Researcher: The target is a DUF4369 domain-containing protein from Pedobacter, with this sequence: MGIKQLSISAMLMMLLPIFSLGQKAYEAIPYKGMMGHSEVRLIFADGYIGASSITLLKSNRKIKFLPDVGYVDSSKTLKFYRPLPTGTNSPDYFTLINLTEYYDKLPKSIEGSYFKDGKISKVKFFKQ

The starting minibinder is: MSLKEETIREVREEIKKKLPDLEVDIREEEGNVSVFVPAEDRPLAPKVKKIVDKVKKEVIERFEKEGREPEAFMFRIMLAR

Predicted starting complex, target first:
């Protein structure tokens, strides 16, 4: 019966989309803010905050900052650093505040700051 | 062996030595390294971070003394769900 090949193949092919739909490796939500004349982009990984990133757009350069932990303790903050050849945390960093690792409803904005050379610049990131 | 590869090896060894019952997964992603701590072991994540920071500092200092090329990357301590 030639239908047996169609039935078996169709059943196997139907399993592939189920796996794809069940895996959201990139629940990355874009947020955008301004720091003076510089655009700052936050990719917020809801539920996997350690996979989040902040990109500072300066002139024609993109400077990427990454967190060194993927959890939030009682401080409800997460710091983002530039990778350095020394493997140490960069002296300049962003901090996001009042974070939850997972949101039932994503916030319209996330507050943060940028520290460099003893100066703190406030940045508010708006959901895109 | 690169700075990143040597650091990963020594981090794995040190975690096994100091936290023998902890099962971590270490993955390289986009030039950076993630250490996945099981969610049920969350209270140990700060200790894992201390181990990683210490080992990375020691390997980097060794590379500098040997005049070997540095490499910019981040170790990230993640919770596995």
């Amino acid at each position: 019966m030639g239908i047996k090949q169609l039935s078996i193949s169709a059943m196997l092919m139907m399993l592939l989309p189920i796996f794809s739909l069940g895996q959201k490796a990139y629940e990355a939500i874009p947020y955008k803010g301004m720091m003076g004349h510089s655009e700052v982009r936050l990719i917020f990984a809801d539920g996997y905050i350690g996979a989040s990133s902040i990109t500072l757009l300066k002139s024609n350069r993109k400077i990427k900052f990454l967190p060194d932990v993927g959890y939030v303790d009682s401080s409800k903050t997460l710091k983002f650093y530039r990778p350095l050849p020394t493997g140490t945390n960069s002296p300049d960093y962003f901090t996001l505040i009042n974070l939850t690792e997972y949101y039932d409803k994503l916030p319209k904005s996330i507050e943060g700051s940028y520290f460099k050379d003893g100066k703190i610049s406030k940045v508010k990131f708006f959901k895109q | 062996m690169s700075l990143k590869e040597e650091t990963i090896r020594e981090v794995r060894e040190e975690i096994k030595k100091k936290l023998p019952d902890l099962e971590v997964d270490i993955r390289e992603e986009e030039g950076n390294v993630s250490v996945f701590v099981p969610a049920e072991d969350r209270p140990l994540a700060p200790k894992v971070k201390k181990i990683v920071d210490k080992v990375k500092k020691e390997v980097i200092e060794r590379f500098e003394k040997e005049g070997r090329e540095p490499e910019a990357f981040m170790f990230r301590i993640m919770l596995a769900r």

Modeller: All structures and binding outcomes here are computed predictions, not measurements.

Researcher: With binder substitutions A45V, A72L and F73V, is binding tightened or loosened?

Modeller: Greatly loosened, by the look of the prediction. In the starting design, our first reference, Ala45 rests on target Tyr71, Ala72 fits against target Pro83, Leu84 and Pro85, and Phe73 grazes that loop. The mutant has no reliable bound arrangement. Larger side chains may crowd the alanine sites, but no substitution is isolated.

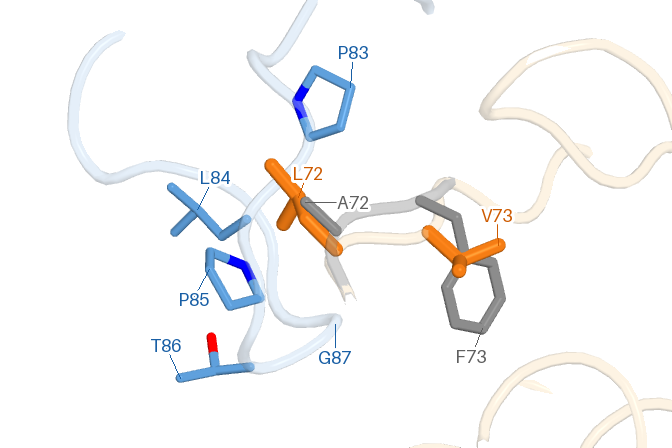
A72L and F73V overlaid on the reference pose near target Pro83 to Gly87, with old side chains gray, new ones orange and target residues blue. In every panel, a dashed line is a polar contact in that particular model; the text follows the consensus of the predictions, so the two can differ.

Researcher: For F36Y, which way does binding move?

Modeller: Neither way appreciably, as modelled. Binder Phe36 has no steady target contact, and tyrosine, longer by a hydroxyl, only brushes target Tyr48. That seems too little to matter, and the reference stays.

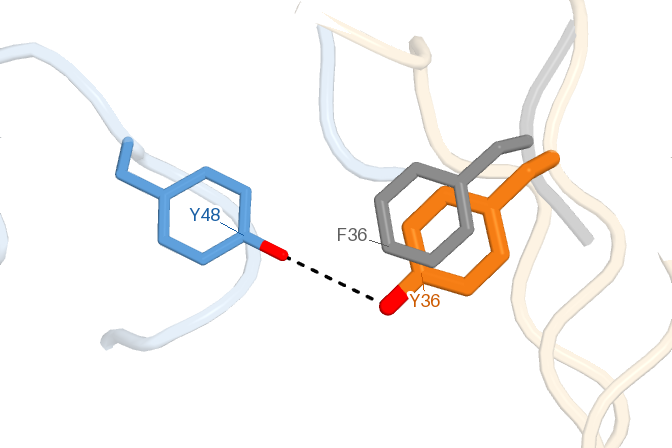
F36Y beside target Tyr48.

Researcher: Does binding get worse or better with S2T, F36Y and P70L?

Modeller: Better, the prediction says, and this mutant becomes the reference. Binder position 2 stays out of contact, and Tyr36 again brushes target Tyr48. Where Pro70 lay against target Pro85, the more flexible Leu70 meets target Thr86, while binder Ile77 gains target Val69. Since F36Y alone changes little, a better loop fit is plausible, though the credit may be shared.

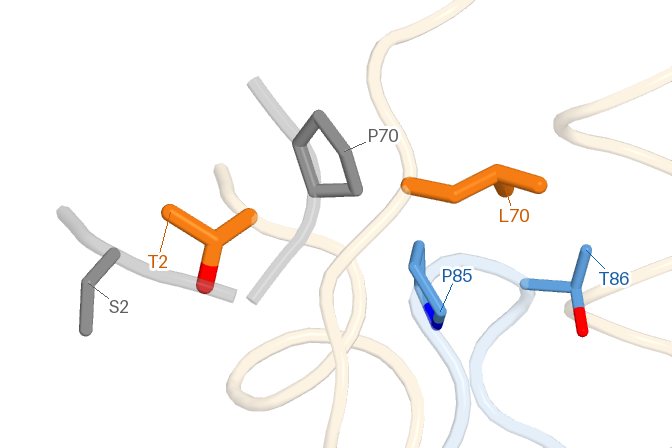
P70L and S2T, with target Pro85 and Thr86.

Researcher: Would ordering R42E, K49M and R81I give me a better binder?

Modeller: No, a far worse one is predicted, with no dependable placement on the target. Binder Arg42 forms a salt bridge with target Glu101 and a hydrogen bond to the target Val72 backbone. Binder Lys49 pairs with target Asp68, and Arg81 lies against target Tyr26 and Tyr48. Glutamate would probably repel Glu101, and neutral methionine cannot replace the second salt bridge.

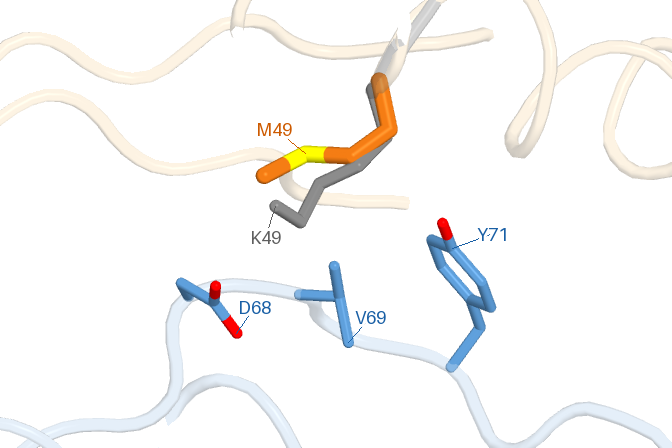
K49M overlaid on the reference pose near target Asp68, Val69 and Tyr71.

Researcher: Do N32D, L70M and L79W tighten or loosen binding?

Modeller: They loosen it sharply in the prediction. Binder Asn32 skims target Leu66 and Pro83, Leu70 meets target Thr86, and Leu79 lightly touches target Tyr48, Gly70 and Tyr71. A charge near nonpolar residues or an oversized tryptophan could interfere, but the mutant's position is too uncertain to tell.

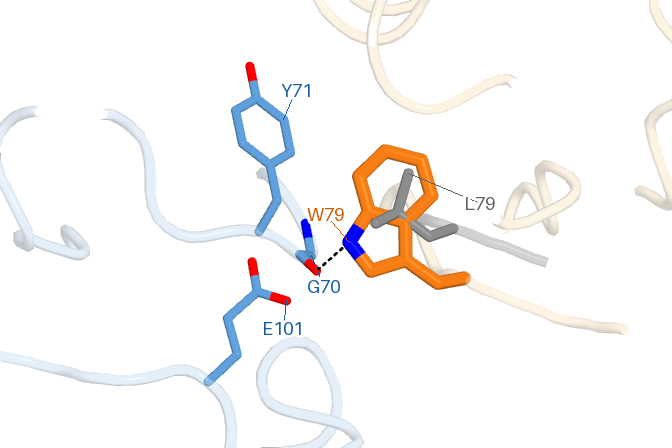
L79W with target Gly70, Tyr71 and Glu101.

Researcher: For L3E, M74F and R76K, what is the direction of any change?

Modeller: Steeply downward for predicted binding. Binder Met74 nestles among target Leu66, Asp68, Tyr81 and Pro83; phenylalanine leaves Asp68 and adds target Arg82 and Asn89. Binder Lys76 keeps arginine's Asp68 contact and hydrogen-bonds to the target Gly50 backbone, while Glu3 loses leucine's faint touch on target Gly87. Elsewhere, binder Ala72 loses target Leu84, and Tyr36 engages target Tyr48 as Arg81 leaves it. The rigid ring may disturb the fit, but these mixed changes give no clear explanation.

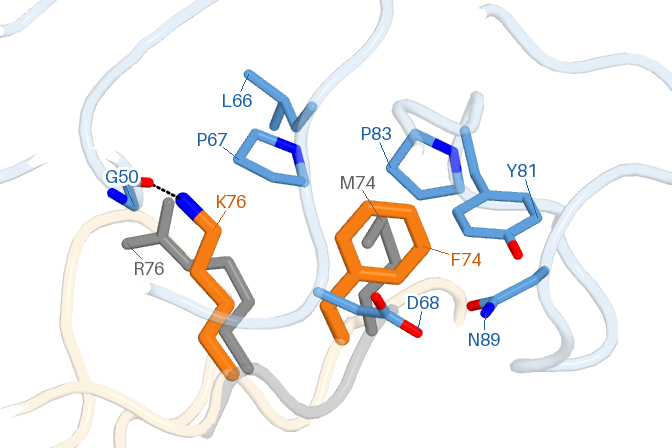
M74F and R76K with target residues including Gly50, Leu66, Asp68, Tyr81 and Pro83.

Researcher: Is binding worse or better with A45G, I60L and E71K?

Modeller: Much worse, most likely, as no convincing complex is predicted. In the reference, Ala45 touches target Tyr71, Ile60 touches target Gly87, and Glu71 makes backbone-to-backbone hydrogen bonds with target Pro85 and Gly87. Glycine removes a contacting methyl and can destabilize a helix, leucine shifts the branching, and lysine reverses a charge. Any could contribute.

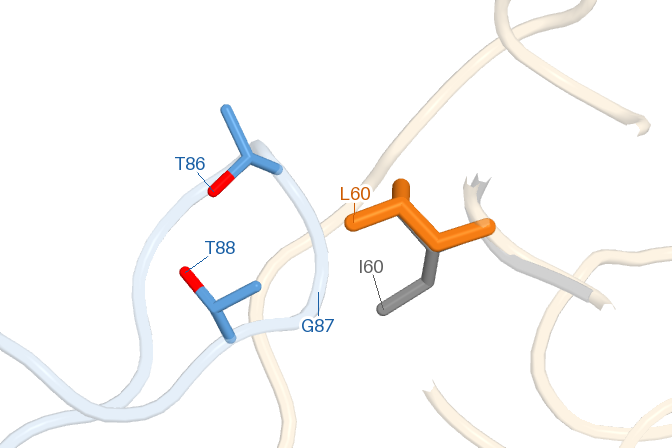
I60L overlaid on the reference pose near target Thr86, Gly87 and Thr88.

Researcher: Would K49L, E64R and A80L give me a better binder than I have now?

Modeller: No, the expected binding is far weaker, without a settled pose. Binder Glu64 and Ala80 have no steady target contacts, whereas Lys49 forms a salt bridge with target Asp68 and leans on target Val69. Losing that charge pair is the natural suspect, as in the mutant containing K49M, though neither isolates it.

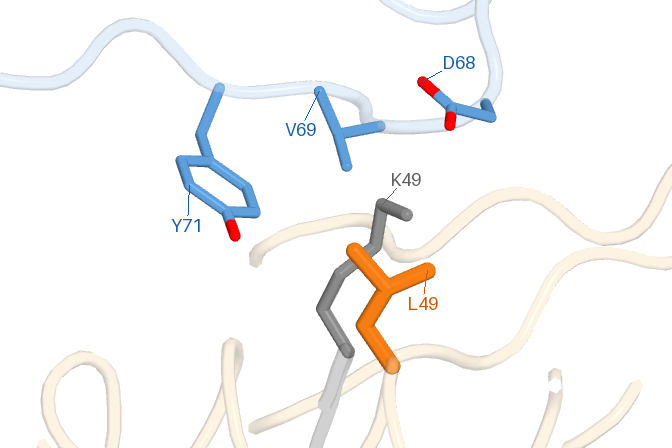
K49L with target Asp68, Val69 and Tyr71.

Researcher: With E61A, is binding tightened or loosened?

Modeller: Greatly tightened, according to the prediction, so E61A joins the reference. Neither glutamate nor alanine at this site in the binder's second helix steadily contacts the target. Binder Lys56 and Arg81 even lose packing against target Gly87 and Tyr48, respectively, so contacts do not explain the gain. Alanine favors helices and might stabilize this one.

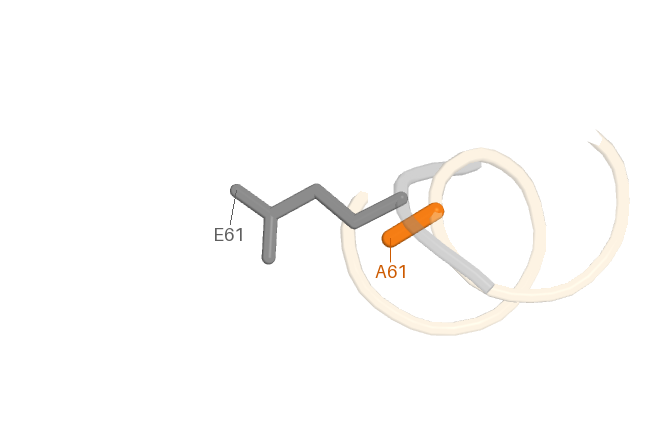
E61A, with no target residue close enough to draw.

Researcher: Which way does binding go with P46L, R76S and I77L?

Modeller: Far downward, as computed, leaving the pose unresolved. Binder Pro46 grazes target Tyr71, and Arg76 now hydrogen-bonds to the target Gly50 backbone. Binder Ile77 pairs its backbone with target Asp68 and Gly70 while resting on Tyr71. Serine probably lacks arginine's reach, and leucine may support that strand less well than beta-branched isoleucine.

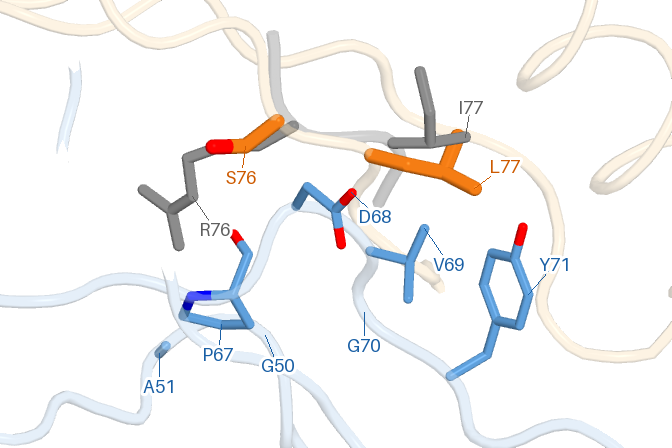
I77L and R76S overlaid on the reference pose near target Gly50, Ala51 and Pro67 to Tyr71.

Researcher: Does D21G make binding worse or better?

Modeller: Most likely neither, going by the prediction. This binder loop position has no steady target contact as aspartate or glycine, and apparently tolerates the lost charge and added flexibility. The reference keeps Asp21.

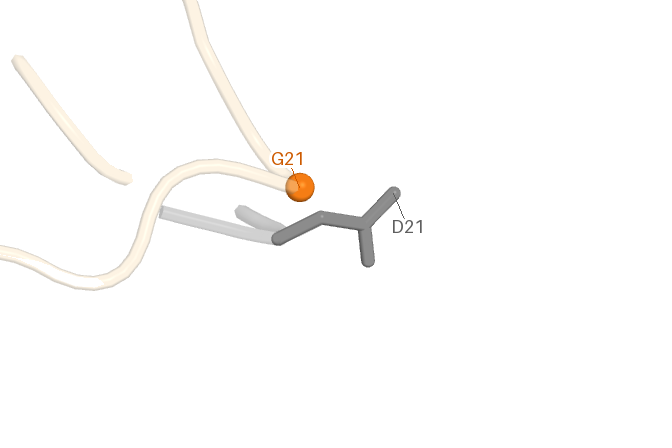
D21G, with no target residue near enough to show.

Researcher: Would ordering A45L, L70A and M74V improve my binder?

Modeller: No, it is predicted to be much worse. Binder position 45 still touches target Tyr71, but Val74 keeps only target Leu66 and Pro83, losing methionine's reach to Asp68 and Tyr81. Binder position 70 shifts from target Thr86 to Pro85, Ile60 moves from target Gly87 to Thr86 and Thr88, and Glu71 loses both backbone bonds. The shorter side chains may let the binder slip along this target loop.

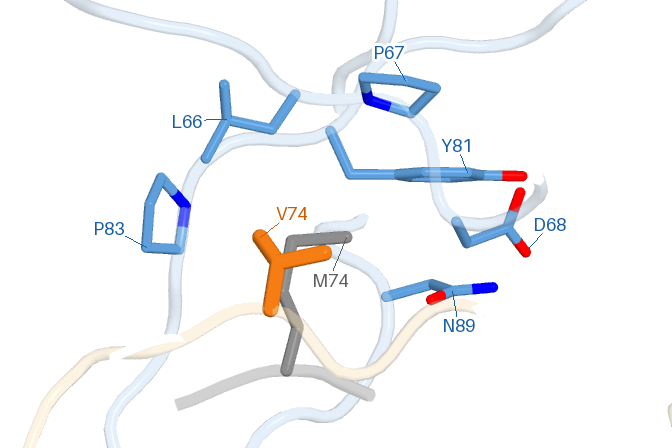
M74V with target residues including Leu66, Asp68, Tyr81 and Pro83.

Researcher: Does E71R alone tighten or loosen binding?

Modeller: It loosens modelled binding severely, and no trustworthy pose remains. Binder Glu71 bonds to target Pro85 and Gly87 through its backbone, which arginine could also do in principle. The side chain therefore seems to matter indirectly, perhaps by positioning the binder loop. The earlier mutant containing E71K also fits a poor tolerance for positive charge here.

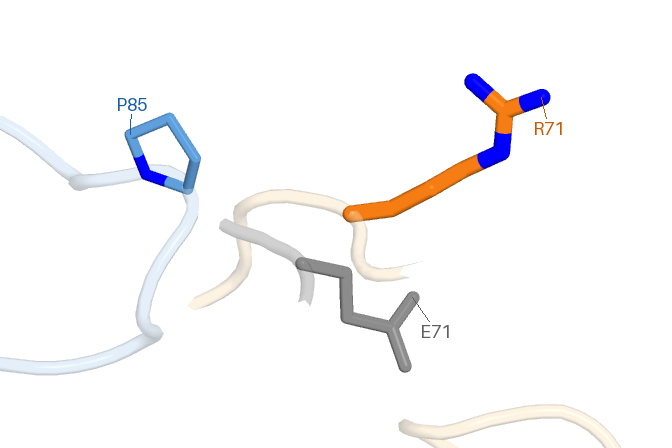
E71R beside target Pro85.

Researcher: For Y36F, A45W and R81Y, in which direction does binding change, if any?

Modeller: Downward: predicted binding deteriorates greatly, with no well-defined complex. Binder Tyr36 only brushes target Tyr48, while Arg81 hydrogen-bonds to the target Gly47 backbone, a bond tyrosine may not reproduce. Tryptophan could also be too bulky where binder Ala45 meets target Tyr71. Their effects cannot be separated.

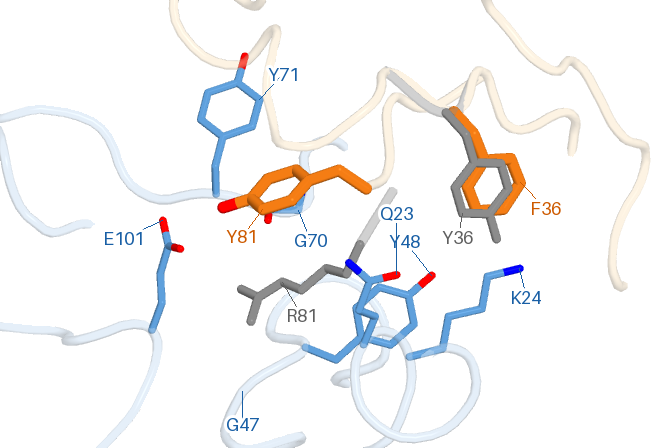
R81Y and Y36F overlaid on the reference pose near target residues including Lys24, Gly47 and Tyr48.

Researcher: Is binding better or worse with Y36F, K56W and A72H?

Modeller: Far worse, the model suggests. Binder Phe36 sits more fully against target Tyr48, and Glu29 gains a salt bridge with target Lys24. However, binder Trp56 merely touches target Gly87 where lysine made a hydrogen bond, and His72 meets target Pro85 instead of Pro83 and Leu84. Binder Ile60 and Leu70 lose their packing, and Glu71 its bond to Pro85. Added bulk probably displaces the binder from this loop.

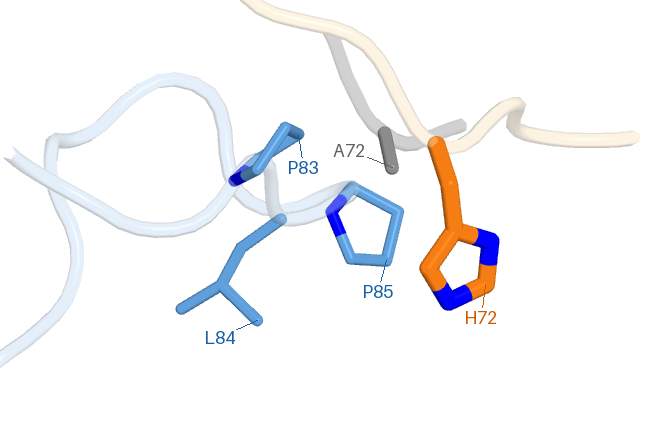
A72H with target Pro83, Leu84 and Pro85.

Researcher: Would T7S, E40K and M78F give me a better binder?

Modeller: Yes, a better one is predicted, and it becomes the reference. Binder positions 7 and 40 have no steady target contact before or after. Binder Phe78, like methionine, lies against target Tyr48 and Gly50, where a flat ring may suit an aromatic neighbor and exposed backbone. Binder Arg76 also gains target Leu66 and a hydrogen bond to the target Pro67 backbone. No single substitution can be credited.

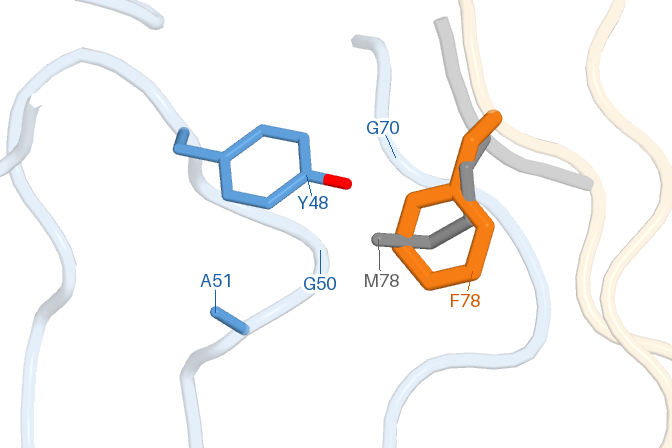
M78F with target Tyr48, Gly50, Ala51 and Gly70.

Researcher: With E71K, F78A and R81K, is binding tightened or loosened?

Modeller: Loosened drastically in the prediction, with no credible placement. Alanine removes the binder ring covering target Tyr48 and Gly50, and Lys71 introduces positive charge where arginine alone is damaging. Binder Arg81 sits against target Lys24, a like charge, and lysine would not relieve that. The first two substitutions seem the likelier causes.

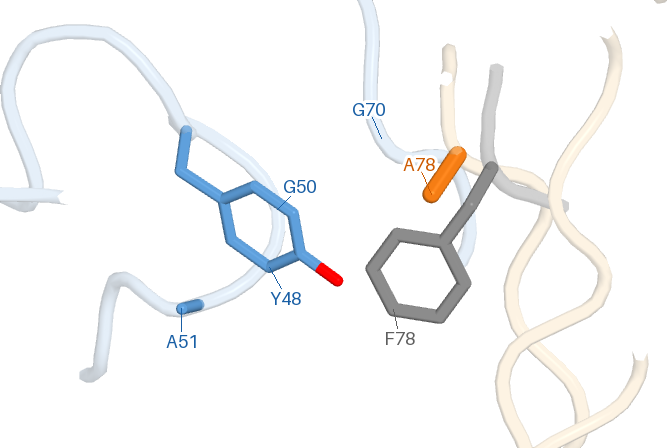
F78A with target Tyr48, Gly50, Ala51 and Gly70.

Researcher: Which design is best overall?

Modeller: The one carrying S2T, T7S, F36Y, E40K, E61A, P70L and M78F. It is predicted to bind far better than the start, with a confidently modelled interface. Its sequence is: MTLKEESIREVREEIKKKLPDLEVDIREEEGNVSVYVPAKDRPLAPKVKKIVDKVKKEVIARFEKEGRELEAFMFRIFLAR

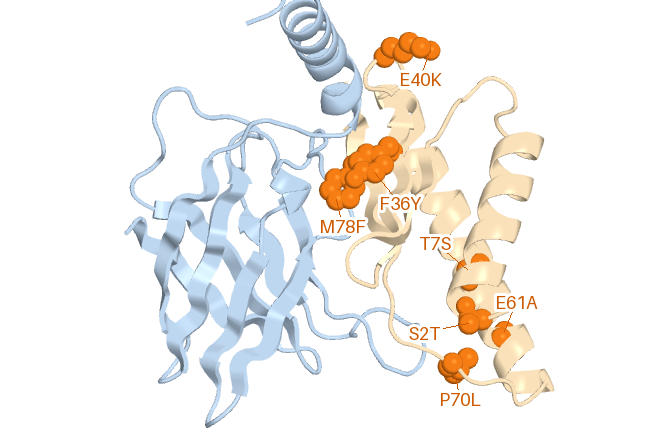
The final complex, with the target pale blue, the binder pale orange and side chains that differ from the start as orange spheres.

Researcher: What does this target want from a binder?

Modeller: The predictions favor a binder helix with positive Arg42 and Lys49 facing target Glu101 and Asp68, and small Ala45 against target Tyr71. Alongside it, they favor a binder strand with Ile77 pairing its backbone with target Asp68 and Gly70, long Arg76 reaching the backbone of target Gly50 and Pro67, and a sizeable hydrophobic residue such as Phe78 over target Tyr48.

Along the target loop from Pro83 to Gly87, they favor binder Lys56 as a hydrogen-bond donor, nonpolar Ile60 and Leu70, acidic Glu71 and small Ala72. Nearby, flexible binder Met74 spans target Leu66, Asp68, Tyr81 and Pro83. Alanine at binder position 61 helps predicted binding without any steady contact.

The clearest thing to avoid is positive charge at binder position 71. Bulk at 45, 56 or 72, loss of the helix's salt bridges, and a ring or short branch at 74 also look unfavorable, though that evidence comes only from mutants with several substitutions.